The target was a CENP-V/GFA domain-containing protein from Alphaproteobacteria.

Target sequence: MINVGGEMSLRAQCACRSVSIELARDPVRCFVCHCDYCQRLTGSFGSAVAIFREQDVLAMSGDGIEFEPNMPKWPGLNKYVCPKCYSNVHWVNPKAFPGMRLVSLGCLDDPSAFKLARTVQNQYRPTWCPQLDATEAFEAYPE

Starting minibinder: GAKEVYKRLAEQIENGEEPEVTKEELAAFKEVFPDLPDDPEEDDVFDMVMRYALQKGAYLYNN

Predicted starting complex, target first:
Amino acid sequence: MINVGGEMSLRAQCACRSVSIELARDPVRCFVCHCDYCQRLTGSFGSAVAIFREQDVLAMSGDGIEFEPNMPKWPGLNKYVCPKCYSNVHWVNPKAFPGMRLVSLGCLDDPSAFKLARTVQNQYRPTWCPQLDATEAFEAYPE
Amino acid sequence: GAKEVYKRLAEQIENGEEPEVTKEELAAFKEVFPDLPDDPEEDDVFDMVMRYALQKGAYLYNN
Repeated sequence: MINVGGEMSLRAQCACRSVSIELARDPVRCFVCHCDYCQRLTGSFGSAVAIFREQDVLAMSGDGIEFEPNMPKWPGLNKYVCPKCYSNVHWVNPKAFPGMRLVSLGCLDDPSAFKLARTVQNQYRPTWCPQLDATEAFEAYPE
Repeated sequence: GAKEVYKRLAEQIENGEEPEVTKEELAAFKEVFPDLPDDPEEDDVFDMVMRYALQKGAYLYNN
């Protein structure tokens, strides 16, 4: 969270802090996906994500790069990545969820500020990963 | 149904419009997501679009 003349805003940064994004408001929702792709993408138990409206993006700083990963199950994804530390800081999919910017929850300056609304794809959640504290938990995506 | 509601709301968002859902549209979405609130706020509508996209919609619009 950043103080700008007494105004509150949020910041997410890559691991080396050279790439950042500034957000005007709290996220719409936060969630975790445990699917096998998200596990491989992060090298962890899944992907923890904060959803922001694109209109709430105030600024992007640093020399981040955009690329379209080879994601057959999620075509149209544009990821914004730090070329120095390879953090996946934020991404969009203009066709699937236009007008939204997704931010890696762990890149927020204070990732503990927000509650998880849901976890999804718990059928793939690794056995060493306990069920995360969220309002709802789903074995697959909600049906 | 819910697919048509998703497409209409996504188009509003893409065009920079404030997305609005009618009671009939909300009812159609609740057939897929029965936990949705009866009087959704703007963040709830954005979340509706994201939930559908994660479940079904992404494959329909990316190729």

The structures and binding effects described here may be plausible, but all were computed and none was measured.

## Mutant 1

The starting binder served as the template for two changes in its third helix: F to P at position 46 and M to I at position 50. F46 had rested against target V28, R53 and M100, and M50 against a hydrophobic patch formed by target I51, F97, M100 and L102.

The pair was predicted to be severely damaging, and no reliable complex emerged. Proline disrupts helices and isoleucine lacks methionine's reach, so either could have been responsible.

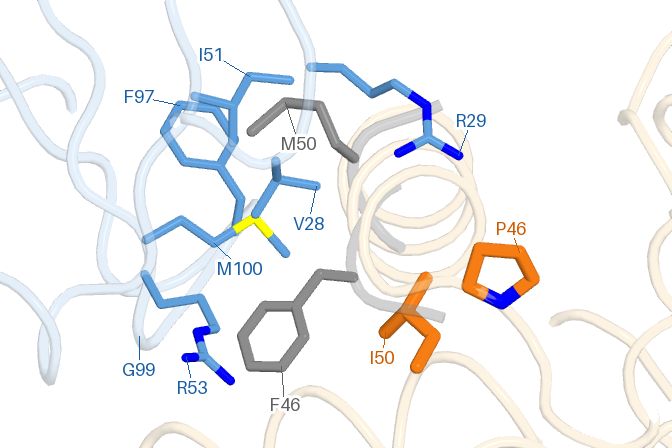
F to P at position 46 and M to I at 50, overlaid on the template's pose near target V28, I51, R53 and M100, with old side chains gray, new ones orange and target residues blue. Throughout, dashed lines are the polar contacts of just the one model drawn; only those that persist from model to model count as bonds in the text.

## Mutant 2

This mutant combined D to E at position 44 with A to V at position 58, both in helix 3. D44 had formed a salt bridge with target R29, while A58 only grazed target W74.

Predicted binding weakened sharply, leaving the binder's placement uncertain. A longer acid might have misaligned the bridge, or branched valine might have suited the helix poorly.

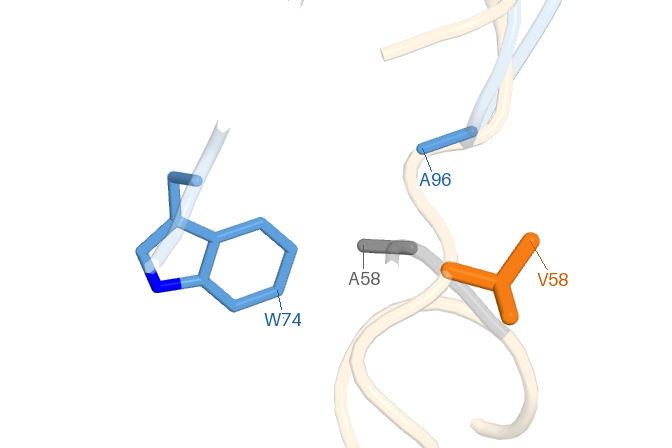
A to V at position 58, overlaid on the template's pose beside target W74 and A96.

## Mutant 3

The changes were L to I at position 54 and A to Q at position 58. L54 had lain among the target's aromatic F31, W74 and Y141, with A58 at the edge of W74.

Together they were predicted to be advantageous, and this mutant became the template. Q58 packed against target Q121 and hydrogen-bonded to it, whereas I54 only brushed F31 and W74. Binder N63 gained a backbone hydrogen bond to target K73, although binder I13 and F46 loosened their contacts with target G99 and V28, respectively. The new polar bonds may have outweighed the lost packing, but neither change was tested alone.

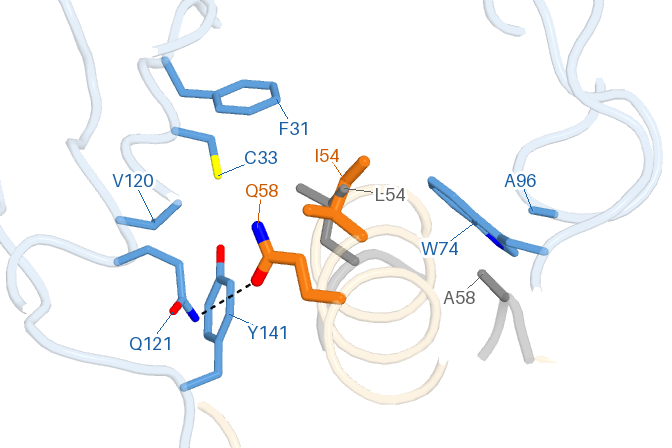
L to I at position 54 and A to Q at 58, with target F31, W74, Q121 and Y141.

## Mutant 4

Here D to E at position 44, the salt-bridge partner of target R29, was made by itself.

The single change was predicted to be highly damaging, with no dependable binding mode. Because the charge was preserved, the result suggested that the site needed aspartate's shorter reach. This change might also have been enough to account for mutant 2.

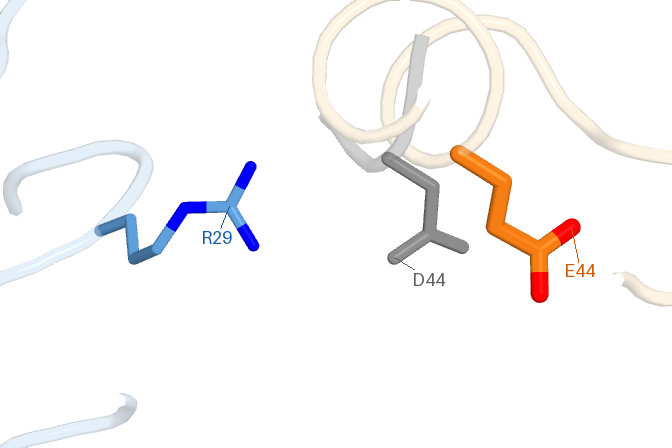
D to E at position 44, beside target R29.

## Mutant 5

Three changes were combined: E to D at position 18, D to N at 44 and M to L at 50. E18, in a loop, had no lasting target contact. D44 had paired with target R29, and M50 had covered the patch around target I51 and F97.

The model predicted much weaker binding and could not place the binder with confidence. Asparagine kept aspartate's size but removed the charge needed for a salt bridge, a plausible cause, though leucine's different shape could also have mattered.

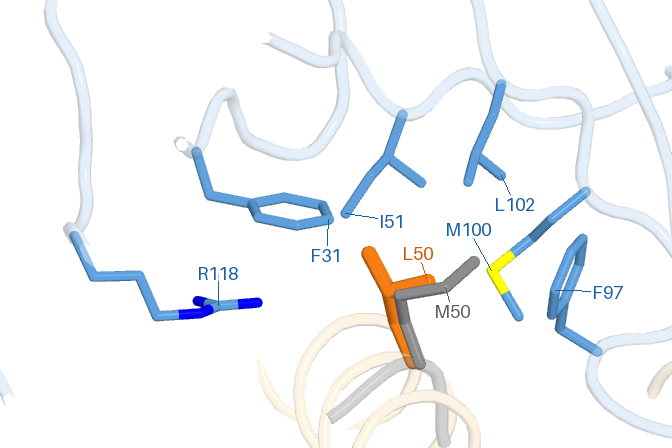
M to L at position 50, overlaid on the template's pose among target I51, F97, M100 and L102.

## Mutant 6

The only change was E to W at position 42, near the beginning of helix 3. E42 had lain against target R53 and formed a salt bridge with it.

Tryptophan was predicted to weaken binding greatly, and no convincing complex was found. Its bulky, neutral ring was apparently no substitute for a carboxylate next to this arginine.

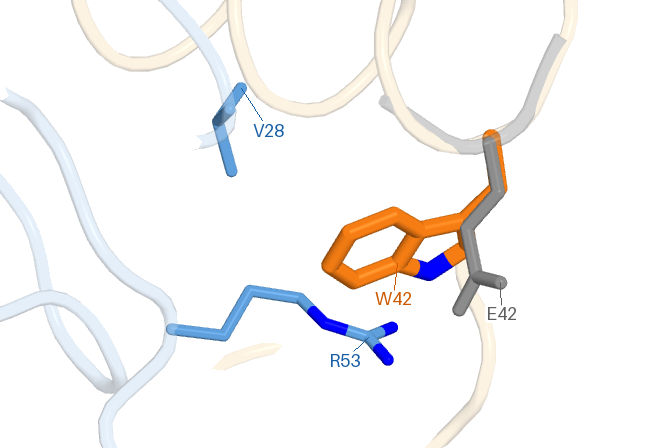
E to W at position 42, overlaid on the template's pose near target V28 and R53.

## Mutant 7

Helix 3 received D to Y at position 44, Q to N at 55 and Q to Y at 58. The old residues had engaged target R29, Y141 and Q121, respectively.

A severely damaging effect was predicted, without a trustworthy structure. Losing the acid at 44 was again a likely contributor, and it obscured any effect of the two glutamine replacements.

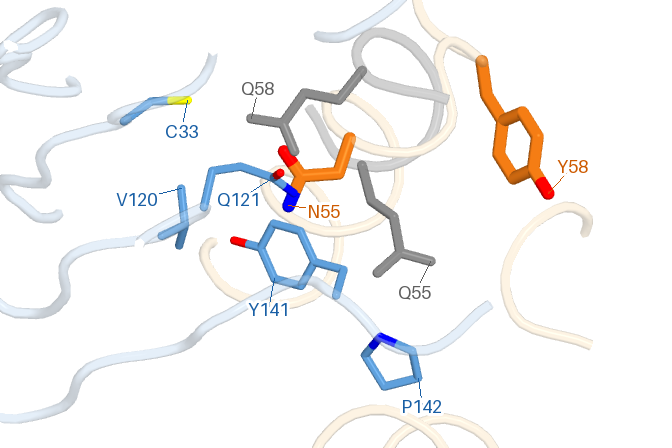
Q to N at position 55 and Q to Y at 58, overlaid on the template's pose near target Q121, Y141 and P142.

## Mutant 8

This mutant carried F to V at position 33, D to V at 35 and R to D at 51. In the loop before helix 3, F33 had no persistent target contact and D35 skimmed target F138. Binder R51 had packed against target R118 despite their shared positive charge.

The combination was predicted to be very damaging, and the binding mode was unresolved. Any relief of charge repulsion may have been outweighed by losing arginine's long packing surface or by disturbing the loop.

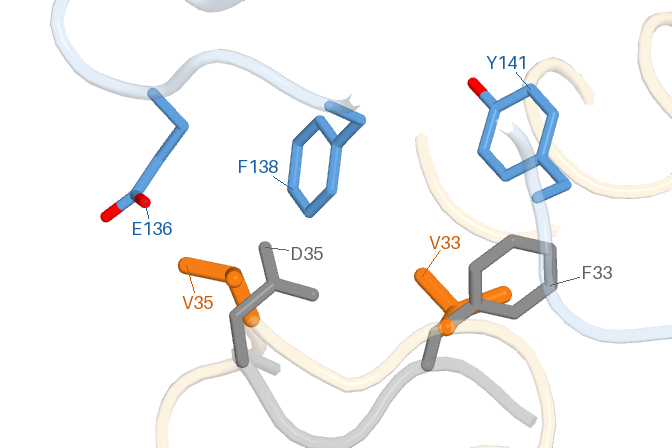
F to V at position 33 and D to V at 35, overlaid on the template's pose near target E136, F138 and Y141.

## Mutant 9

The changes were I to G at position 13, D to N at 43 and I to V at 54. I13, in helix 1, had lightly touched target P98 and G99, as I54 had touched target F31 and W74. D43 had formed a salt bridge with target R25 and rested on V28.

Binding was predicted to weaken drastically, with no credible placement. Glycine could have destabilized helix 1, asparagine removed a charge, and valine offered less hydrophobic surface; their effects could not be separated.

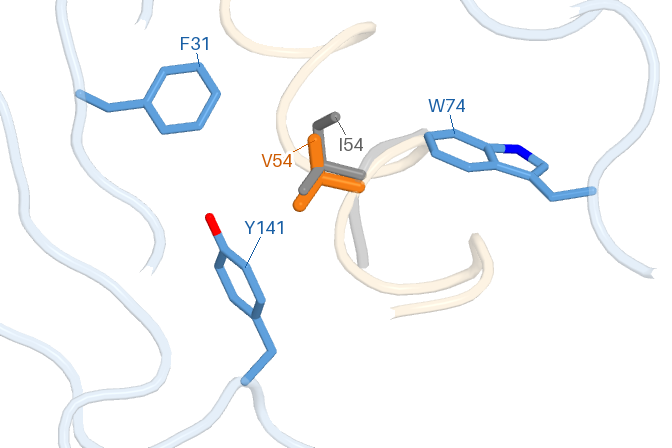
I to V at position 54, overlaid on the template's pose near target F31, W74 and Y141.

## Mutant 10

A hydroxyl group was added by changing F to Y at position 46. In the template, F46 had packed against target R53 and M100.

The change was predicted to strengthen binding, so the mutant became the template. Y46 kept both contacts and also reached target V28. Elsewhere, binder I13 settled back against target G99, while Q58 lost its hold on target Q121. Tyrosine probably suited this partly polar site by preserving the ring's packing and adding a polar tip, although no hydrogen bond from it was identified.

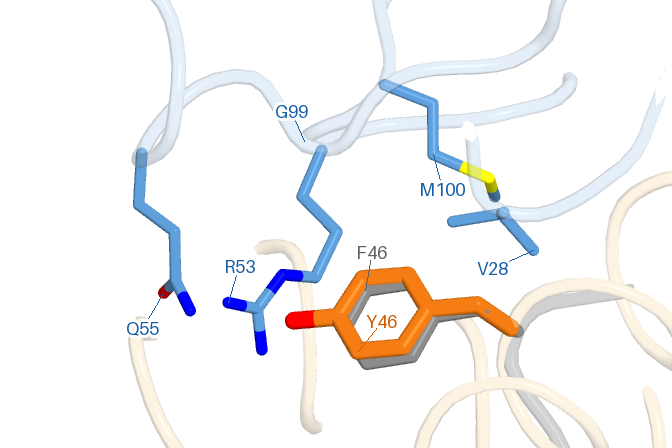
F to Y at position 46, with target V28, R53 and M100.

## Mutant 11

Next came I to Q at position 13, R to E at 51 and I to M at 54. I13 had contacted target G99, R51 had lain along target R118, and I54 now packed against target F31 and W74.

These changes were predicted to be strongly damaging and yielded no reliable complex. As in mutant 8, an acid opposite R118 did not rescue the combination, but the altered packing at 13 or 54 could equally have been at fault.

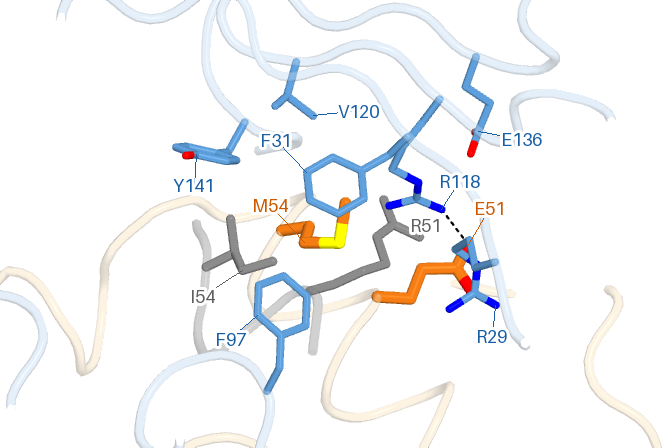
R to E at position 51 and I to M at 54, with target R29, F31 and R118.

## Mutant 12

This mutant joined Y to N at position 46, I to L at 54 and Q to D at 55. Y46 had covered target V28, R53 and M100, I54 had met target F31 and W74, and binder Q55 had leaned on target Y141.

Far weaker binding was predicted, and the binder had no well-defined position. Removing the ring at 46 or shortening and charging residue 55 seemed likelier causes than leucine, which had occupied 54 in the starting design.

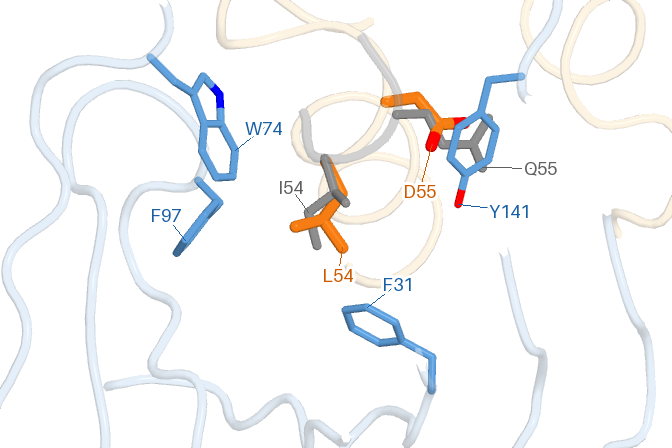
I to L at position 54 and Q to D at 55, overlaid on the template's pose near target F31, W74 and Y141.

## Mutant 13

In helix 1, the change was Y to M at position 6. Y6 had hydrogen-bonded to the backbone of target A96.

Methionine was predicted to be highly damaging. M6 made no steady contact with the target and had no hydroxyl to offer, suggesting that tyrosine had anchored helix 1 to this target loop.

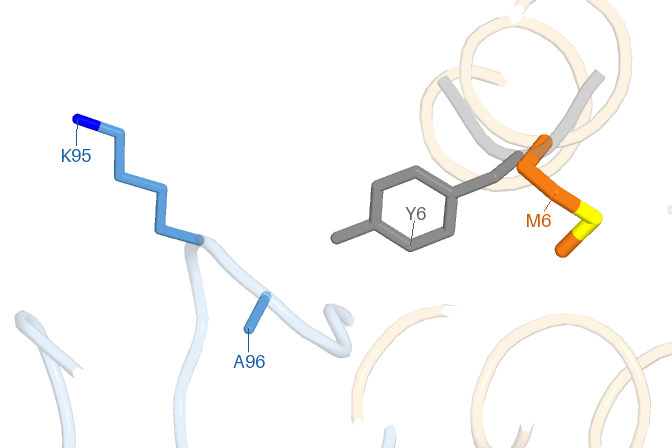
Y to M at position 6, beside target K95 and A96.

## Mutant 14

One side chain was lengthened, from D to E at position 43. D43 had paired with target R25 while packing against V28.

The prediction was for greatly weakened binding, with the complex left uncertain. As at position 44, negative charge alone seemed insufficient; the extra methylene may have displaced the carboxylate from its partner.

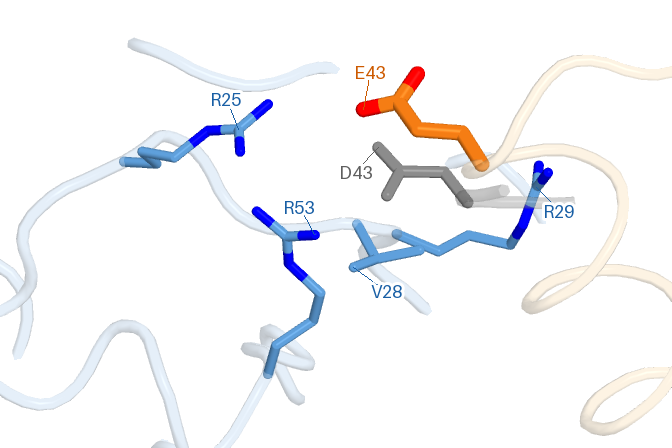
D to E at position 43, with target R25, V28, R29 and R53.

## Mutant 15

Further along helix 3, the change was D to E at position 47. D47 had packed against target R29 and formed salt bridges with both R29 and R118.

This was predicted to be severely damaging. E47 kept both bridges but no longer packed on R29, and the binder shifted. Binder D43 switched from target R25 to R53, V49 moved from target M100 to P98, and F33 met target E143. The bond between binder Y6 and target A96 was lost. The longer acid apparently preserved its own pairings at the expense of the surrounding fit.

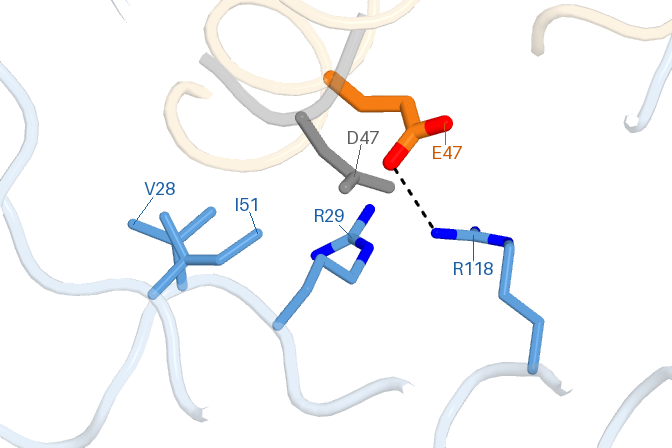
D to E at position 47, with target R29 and R118.

## Mutant 16

Three changes fell in the later part of helix 3: I to L at position 54, K to L at 56 and L to A at 60. I54 had packed against target F31 and W74. K56 had hydrogen-bonded to the backbone of target P142, and L60 had made a backbone hydrogen bond to target K73.

The set was predicted to be advantageous and was adopted as the template. L54 rested on target F31, L56 grazed W74, and A60 packed against K73 and W74. Binder V32 also gained contact with target P142. Small alanine may have let the helix end nestle closer, though no change could be credited individually.

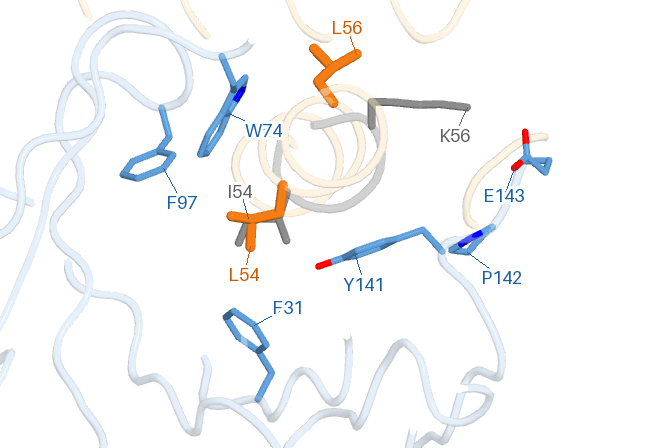
I to L at position 54 and K to L at 56, with target F31, W74 and P142.

## Mutant 17

The changes were F to W at position 33, L to I at 54 and A to K at 60. F33 had by now packed against target P142, L54 against target F31, and A60 against target K73 and W74.

The mutant was predicted to weaken binding, though less drastically than the earlier setbacks. W33 retained P142, I54 touched F31 and Y141, and K60 kept K73 but lost W74. Binder Q55 gained a hydrogen bond to the backbone of target P142, while binder D35 approached the like-charged target E136. That repulsion, or placing lysine beside K73, might have explained the decline.

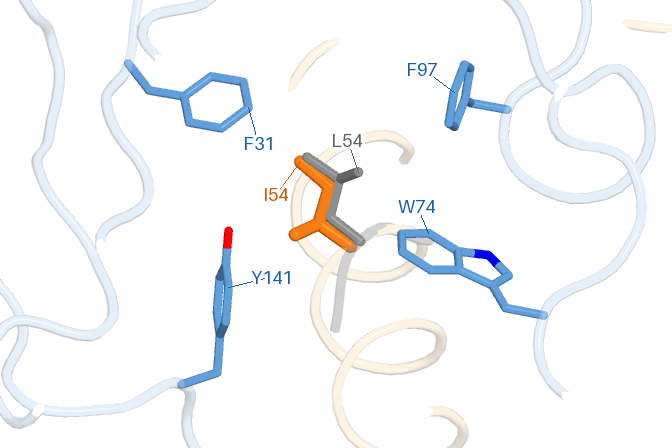
L to I at position 54, with target F31, W74 and Y141.

## Mutant 18

This mutant combined E to Y at position 14, V to G at 32 and N to P at 63. E14 in helix 1 had rested on target P98, and V32 in helix 2 on target P142. The terminal N63 had made a backbone hydrogen bond to target K73.

A large weakening of binding was predicted, with no dependable arrangement of the chains. Glycine removed a packing side chain and proline restricted the backbone, so either might have contributed, as might the bulkier tyrosine.

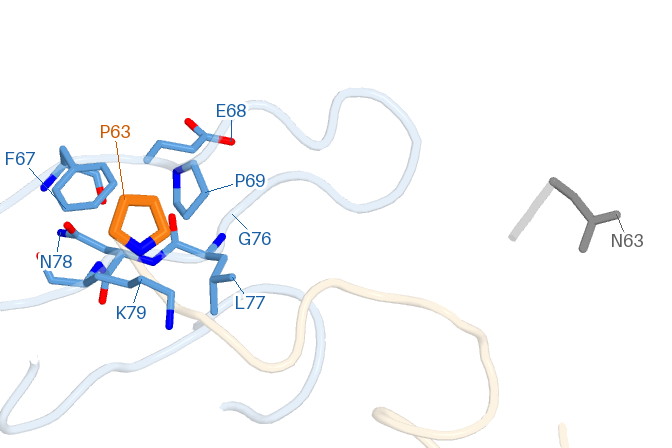
N to P at position 63, overlaid on the template's pose near target P69, G76 and L77.

## The final design

The best design was mutant 16: GAKEVYKRLAEQIENGEEPEVTKEELAAFKEVFPDLPDDPEEDDVYDMVMRYALQLGQYAYNN

It carried F to Y at position 46, K to L at 56, A to Q at 58 and L to A at 60, with position 54 back at leucine. Its interface was modelled with confidence, and its predicted binding was much stronger than that of the starting design.

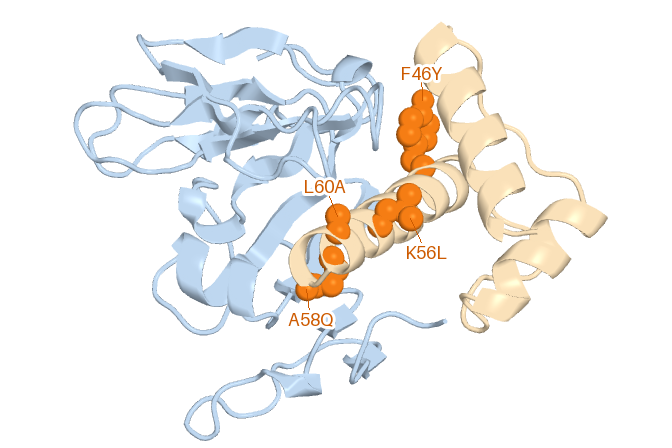
The final complex, with the target pale blue, the binder pale orange and side chains differing from the start as orange spheres.

The predictions favored an acidic stretch on helix 3 facing the target's arginines: E42 against R53, D43 against R25, D44 against R29, and D47 against R29 and R118. They also favored binder Y6, bonded to the backbone of target A96, and tyrosine over phenylalanine at 46, across target V28, R53 and M100.

Evidence elsewhere came from combined changes and was less direct. The best models kept flexible, hydrophobic M50 on the patch around target I51 and F97, and leucine or isoleucine at 54 against target F31. The final design placed Q58 against target C35 and Y141, and a small residue at 60 against target K73 and W74.

The clearest things to avoid, according to the predictions, were glutamate at 43, 44 or 47, tryptophan at 42 and methionine at 6. Acids at 51 appeared only in poorly performing combinations, despite the neighboring target R118. Against this target, the models favored the right side-chain length as well as complementary charge.